Researcher: The target is a DUF4377 domain-containing protein from Bacteroidota.

Target sequence: MIKFLKTTKILFATLALLAFFTSCEKTEQPIKLRVNQFKQTAVAVGPIMTLSIQKETQIGTQNWTPLYGDIVGFEYQPGYIYDLLVTEVEILNPPADGSQKGYQLKQILTKTKVSSNDNFTLDLKLNDTIFVKGSLSAGYNILEQVDIDCSNLCTDFNNLLQSNAVKIRGKFTLNSNGSIKLIELTTD

Starting minibinder: NSSNTKMDPDHFLHYLFDLLIKLDKKIDKKEEKGEPGVEELEKKLEELIKVYKFFDDQKKKNPDKLLDFSEHRPFLKEVVDAINQ

Predicted complex (target, then binder):
Amino acid sequence: MIKFLKTTKILFATLALLAFFTSCEKTEQPIKLRVNQFKQTAVAVGPIMTLSIQKETQIGTQNWTPLYGDIVGFEYQPGYIYDLLVTEVEILNPPADGSQKGYQLKQILTKTKVSSNDNFTLDLKLNDTIFVKGSLSAGYNILEQVDIDCSNLCTDFNNLLQSNAVKIRGKFTLNSNGSIKLIELTTD
Amino acid sequence: NSSNTKMDPDHFLHYLFDLLIKLDKKIDKKEEKGEPGVEELEKKLEELIKVYKFFDDQKKKNPDKLLDFSEHRPFLKEVVDAINQ
């Protein structure tokens, strides 16, 4: 009984992983990704935090794109900007070929520690999605994942979160303790 | 809290694949510790594989069309909650 259940679980997980990895060999062209110093807010099925990336020709621009899944083999550390070499992977399904793409780490080309003055921007509210939890008295956070130090903007932040604003963005710096310090608020 | 019901096909399939990996790791961790609930998570993993294959097929039929996950949202939220427990 127990051995059969383990075999069934292994079969399901192994089939998914094997399908994923066997497709790697068909489309292996390394690409460059830049990964930002901090994750960004995004909306998938619900609100999430993702890696914030620039792909190939986007590298060095001011625009960052959310990546809706982790990079296999990459252990992300906030406070660094990474340049990576990755490969795209596709999942092959024997009845039908997969066409989705994920990424697998091939090499960390550079890992550059940011200065304390380097900043990044997060969406804090976007339409009917609110990424901020907590309160003025309890302290604010993003999705219970990172604490916000609202510094001298706490009252303005509280007022804006309770307002009719459709879009709220915050500019932050990263504190050494892993919290993020709010330095600017913008709205639509 | 989100009313989002559609995503770019590559983005959504990457998201689903990431959930598959995380759910499988959650199951392995529970088995290693001898914790209850492994069979329930294995059933979620089996269903998530079916959901992935369904949307992969939809992308192949209409590669430029956004994938509509509105009918799958309750299940996907259950998966996310299970991963985060």

Modeller: Every structure and outcome here comes from prediction, not from measurement.

Researcher: What do F12Y and D28L, both in the binder's first helix, do?

Modeller: Together they are predicted to diminish binding greatly. Binder Phe12 only grazes target Val45, while binder Asp28 forms a salt bridge with target Lys9. Leucine cannot keep that charge pairing, which may contribute, but the mutant has no reliable placement to inspect. The starting design remains the current lead.

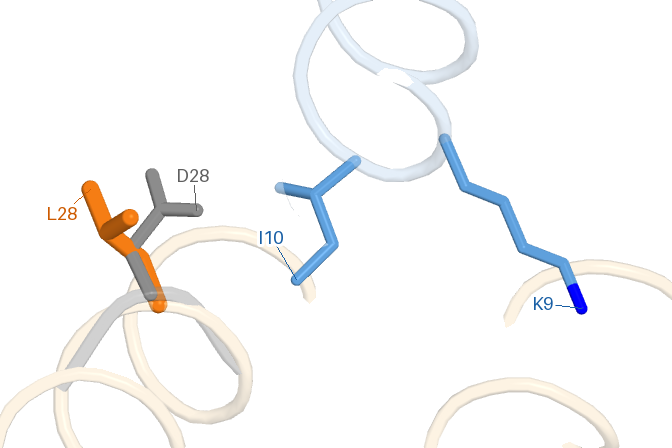
D28L is shown by target Lys9 and Ile10, with the old side chain gray, the new one orange and target residues blue. Each close-up shows one of several predicted models, with close polar atoms joined by dashes; the description keeps to bonds found in a majority of the models.

Researcher: What about H14Q alone, in the same helix?

Modeller: It is predicted to boost binding greatly and becomes the current lead. Binder His14 rests against target Leu67, Tyr68, Gly69 and Gly102. Glutamine hydrogen-bonds to the backbones of target Tyr68 and Gln100, so its flexible amide probably suits the gap between these loops. The binder shifts, bringing its Leu13 and Phe17 against target Lys101, although its Lys59 loses a hydrogen bond to target Ser99.

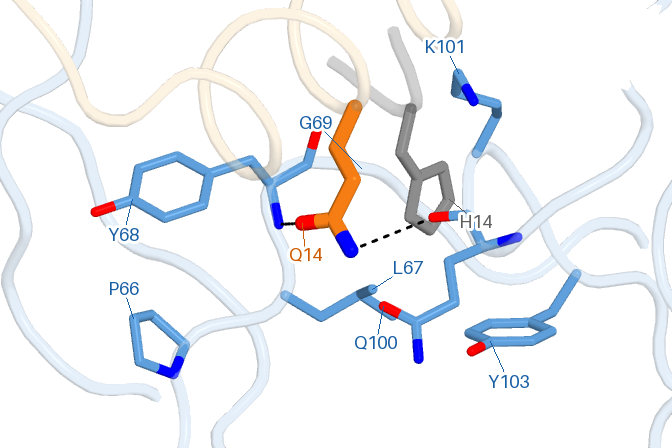
H14Q is shown among target Tyr68, Gly69, Gln100 and Lys101.

Researcher: With Gln14 kept, how do D18N in helix 1 and P74D in helix 3 fare?

Modeller: They are expected to hurt badly, so neither stays. Binder Asp18 hydrogen-bonds to the backbone of target Asp70 despite their like charges. Asparagine still touches target Gly69 but loses that bond as the pose moves. The bond may outweigh the repulsion, though binder position 74, with no stable target contact either way, could matter through the fold.

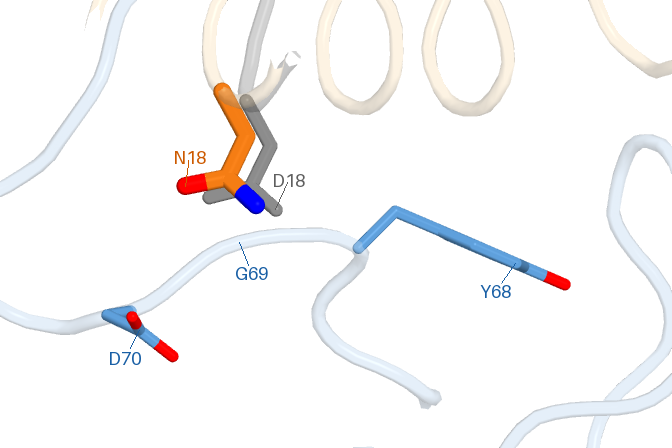
D18N appears beside target Tyr68, Gly69 and Asp70.

Researcher: And D18L with Y52I, in helix 2?

Modeller: Predicted binding diminishes sharply, and the mutant is dropped. Leucine's side chain cannot supply the hydrogen bond to target Asp70, and isoleucine removes a ring lying against target Pro95 and Lys101. Either loss could matter, but no trustworthy pose emerges to show the new contacts.

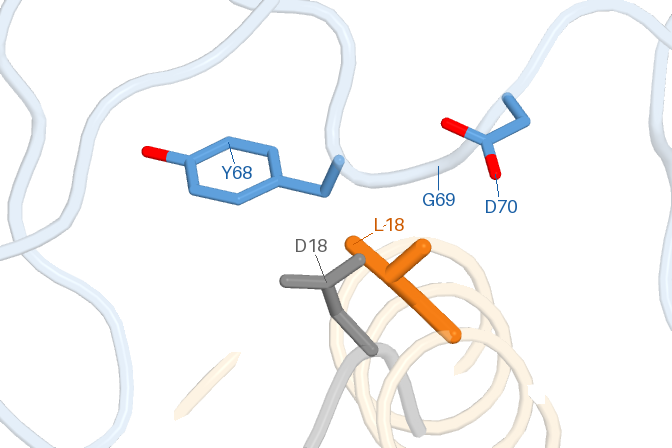
D18L is drawn with target Tyr68, Gly69 and Asp70.

Researcher: What happens with just L13Y, in helix 1?

Modeller: That replacement is expected to hurt severely, so binder Leu13 stays. Both leucine and tyrosine lie against target Lys101, and the contacts do not explain the difference.

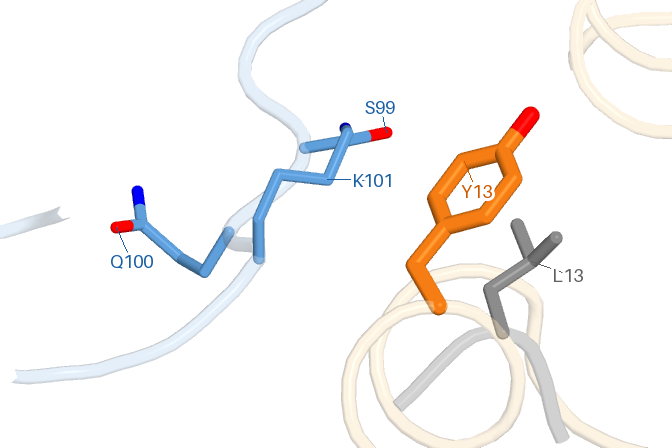
L13Y is shown near target Ser99, Gln100 and Lys101.

Researcher: How about Y15K and D24N, also in helix 1?

Modeller: The pair is predicted to diminish binding steeply and is set aside. Binder Tyr15 covers target Ala44 and Val45 and shares a backbone hydrogen bond with target Tyr68, whereas binder Asp24 just brushes target Lys3. A charged lysine plausibly suits that nonpolar patch poorly, but the mutant cannot be placed with confidence and neither replacement is isolated.

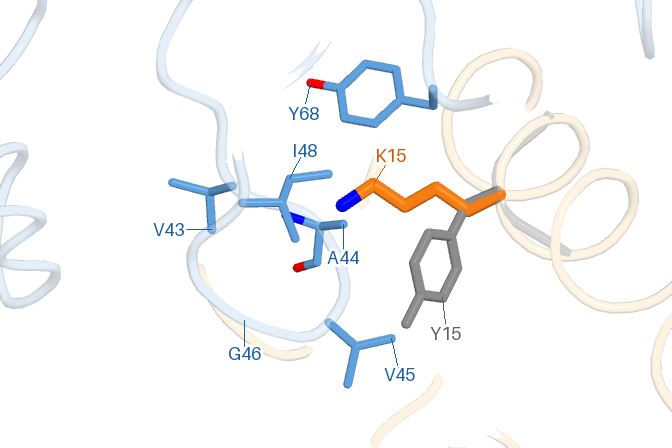
Y15K is overlaid on the earlier pose, near target Ala44, Val45 and Tyr68.

Researcher: What comes of Q14M with D28F?

Modeller: They are expected to hurt greatly, leaving the current lead unchanged. Methionine lacks the amide that links binder Gln14 to the target backbone. Binder Asp28 now only skims target Lys3, so position 14 seems the likelier cause, though there is no dependable pose to check.

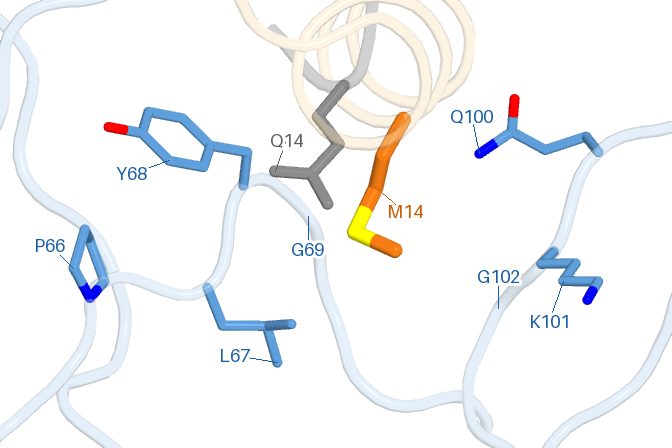
Q14M appears among target Tyr68, Gln100 and Lys101.

Researcher: And L20F by itself, in helix 1?

Modeller: It is predicted to diminish binding by a wide margin and is not kept. Binder Leu20 hardly reaches target Pro95, while phenylalanine settles against target Phe12 in a shifted pose. New contacts appear, including a salt bridge from binder Glu31 to target Lys6, but binder Leu13 and Phe17 leave target Lys101, and Phe17 also leaves target Val89. The ring seems to draw the binder away from more useful packing.

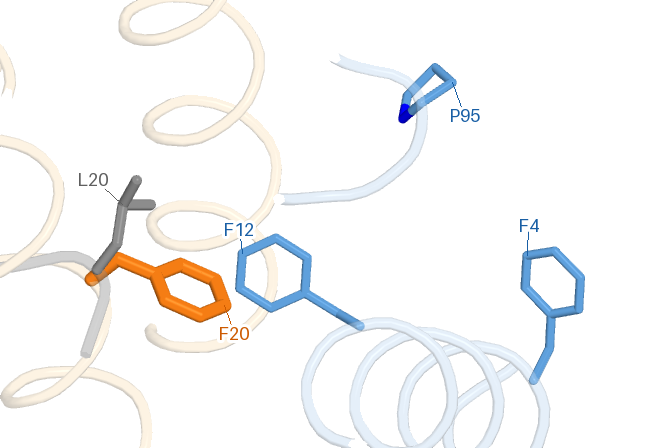
L20F is shown with target Phe4, Phe12 and Pro95.

Researcher: What do L13E and K25F do in that helix?

Modeller: They are expected to hurt heavily, and both are discarded. Binder Leu13 leans on target Lys101, and binder Lys25 scarcely meets target Val72. Glutamate might in principle pair with the target lysine, but no credible pose supports that. Taken with L13Y, this suggests that leucine fits position 13 well.

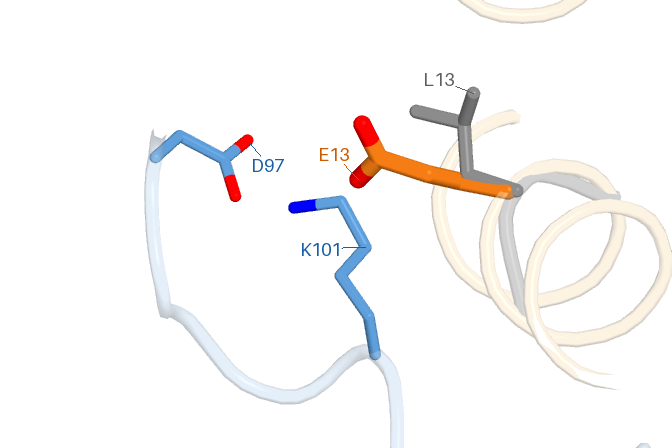
L13E is overlaid on the earlier pose, beside target Asp97 and Lys101.

Researcher: What about S3K in the N-terminal loop, with F17Q in helix 1?

Modeller: This mutant is predicted to diminish binding, so the current lead stands. Binder Ser3 hydrogen-bonds to target Asp128, while lysine finds no lasting partner. Binder Phe17 contacts target Val89, Ile91, Lys101 and Gly102. Glutamine keeps Ile91 and Lys101 and bonds to the latter's backbone, which apparently does not offset the combined losses.

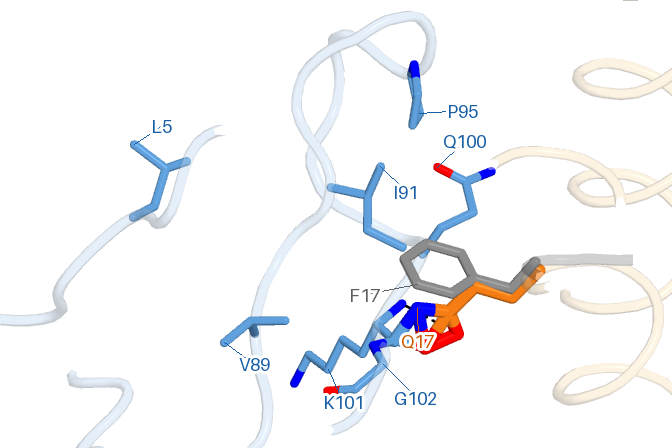
F17Q is drawn among target Val89, Ile91, Lys101 and Gly102.

Researcher: How does L20S fare alongside I49L, in helix 2?

Modeller: The pair is expected to hurt a great deal and is left behind. Binder position 20 trades a faint touch on target Pro95 for one on Ile91, and position 49 has no persistent contact before or after. The binder moves, losing packing on target Val89 and Lys101, so the effect may be indirect, through how its helices fit together.

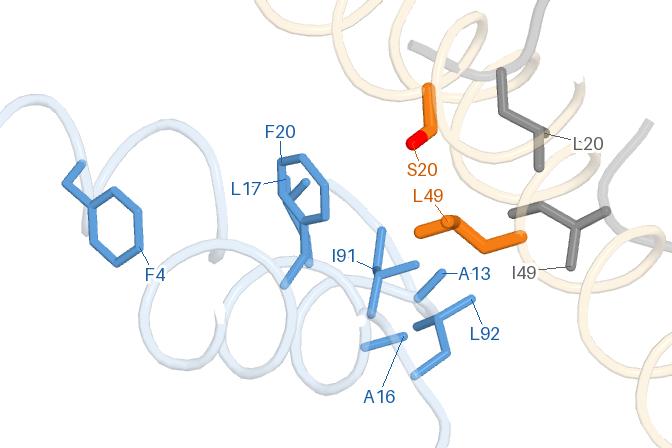
L20S and I49L appear with target Phe20, Ile91 and Leu92.

Researcher: And K53I with D56N, both in helix 2?

Modeller: Predicted binding diminishes, and neither is retained. Binder Lys53 has no regular partner, and binder Asp56 sits near the like-charged target Asp97. Their replacements merely graze target Leu92 and Asn93, respectively, while binder Phe17 and Tyr52 come off target Lys101. That lost packing may cancel any relief from repulsion.

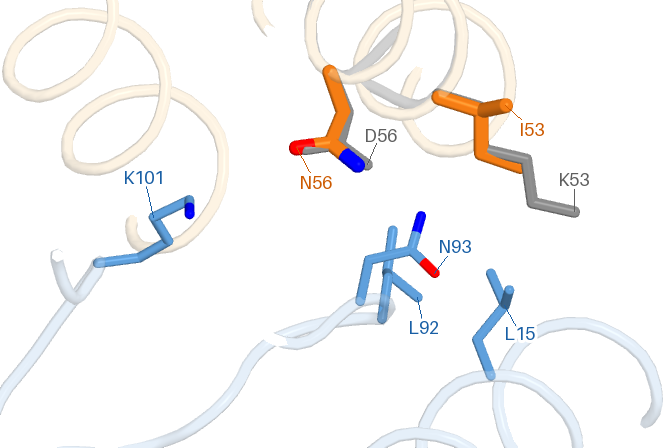
K53I and D56N are shown near target Leu92, Asn93 and Lys101, with the old binder laid onto the new pose.

Researcher: What about E71K and V80I, in helix 3?

Modeller: They are expected to help, and this mutant becomes the current lead. Binder position 71 has no sustained target contact either way, while the larger Ile80 just reaches target Val45, where valine had no steady contact. The pose adjusts so that binder Tyr52 hydrogen-bonds to the backbone of target Gln100 and binder Asp56 to target Ser99, although some packing on target Lys101 goes. Those bonds may explain the gain, but neither replacement can take sole credit.

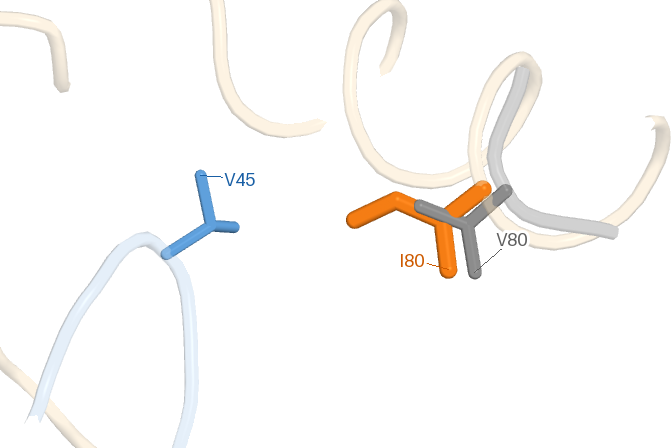
V80I is shown beside target Val45.

Researcher: On that background, what do F17Y and I21V in helix 1 do?

Modeller: They are predicted to boost binding and join the current lead. Like phenylalanine, binder Tyr17 lies against target Ile91 and Lys101, but it adds hydrogen bonds to target Glu90 and the Ile91 backbone. Binder Val21 nestles against target Ile91 and Leu92, where isoleucine made only glancing contacts. Binder Tyr15 swaps its backbone bond to target Tyr68 for packing. A ring with a hydroxyl seems to suit this partly polar surface, though valine's share is unresolved.

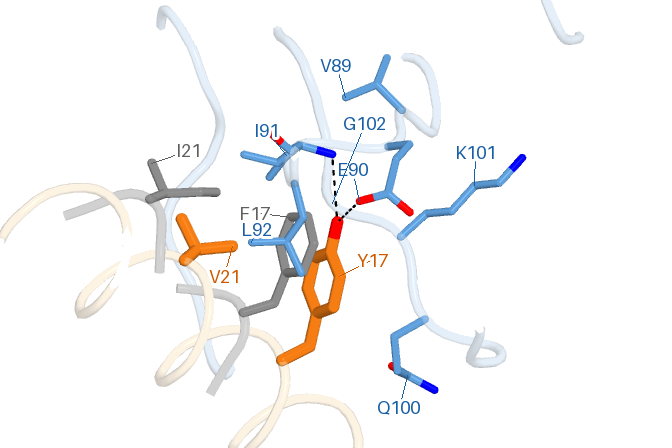
F17Y and I21V appear with target Glu90, Ile91, Leu92 and Lys101.

Researcher: How about H11R with D24S, in the same helix?

Modeller: They are expected to hurt greatly and are not adopted. Binder His11 sits against target Pro66 and Tyr68, and binder Asp24 now forms a salt bridge with target Lys9. Serine gives up that charge and arginine may fit the loop poorly, but the mutant's placement is too uncertain to tell.

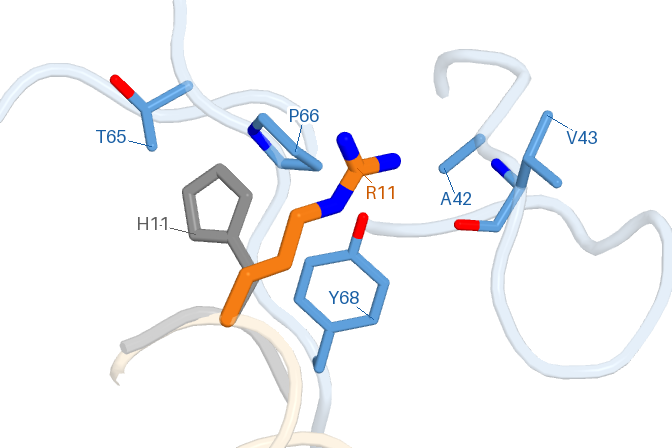
H11R is overlaid on the earlier pose, near target Pro66 and Tyr68.

Researcher: Which design is best overall?

Modeller: The one carrying H14Q, F17Y, I21V, E71K and V80I. It is predicted to bind far better than the start, with a confidently modelled interface.

Final sequence: NSSNTKMDPDHFLQYLYDLLVKLDKKIDKKEEKGEPGVEELEKKLEELIKVYKFFDDQKKKNPDKLLDFSKHRPFLKEVIDAINQ

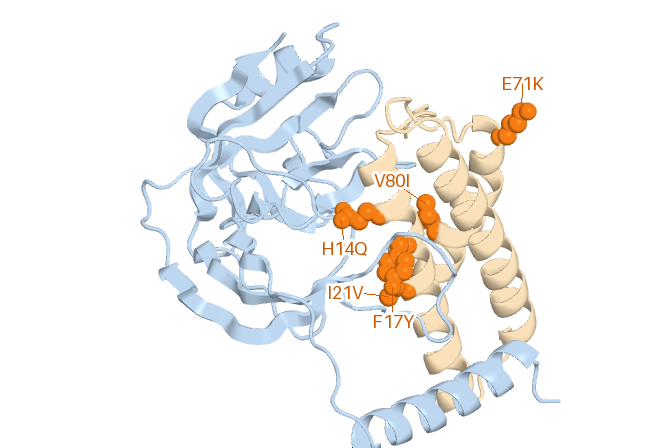
The final complex is shown with the target pale blue, the binder pale orange and side chains that differ from the start as orange spheres.

Researcher: What does this target want from a binder?

Modeller: The predictions favor a first helix that combines packing with hydrogen bonds to the target backbone. The clearest case is glutamine at binder position 14, against target Tyr68. They also favor tyrosine at 17 with valine at 21 against target Ile91 and Leu92, and an aromatic ring at 15 over target Ala44 and Val45. Binder Phe69, Arg73, Leu76 and Ile80 surround that same valine. Binder Tyr52 and Asp56 provide hydrogen bonds to the target loop at Ser99 and Gln100, while binder Ser2 and Ser3 bond to target Thr129 and Asp128.

The predictions argue against larger aromatics in place of binder Leu13 or Leu20. They also favor keeping binder His11, Tyr15, Asp18 and Asp24, though that evidence comes only from paired replacements. Neutralizing a binder aspartate just because a target aspartate is nearby finds no support here.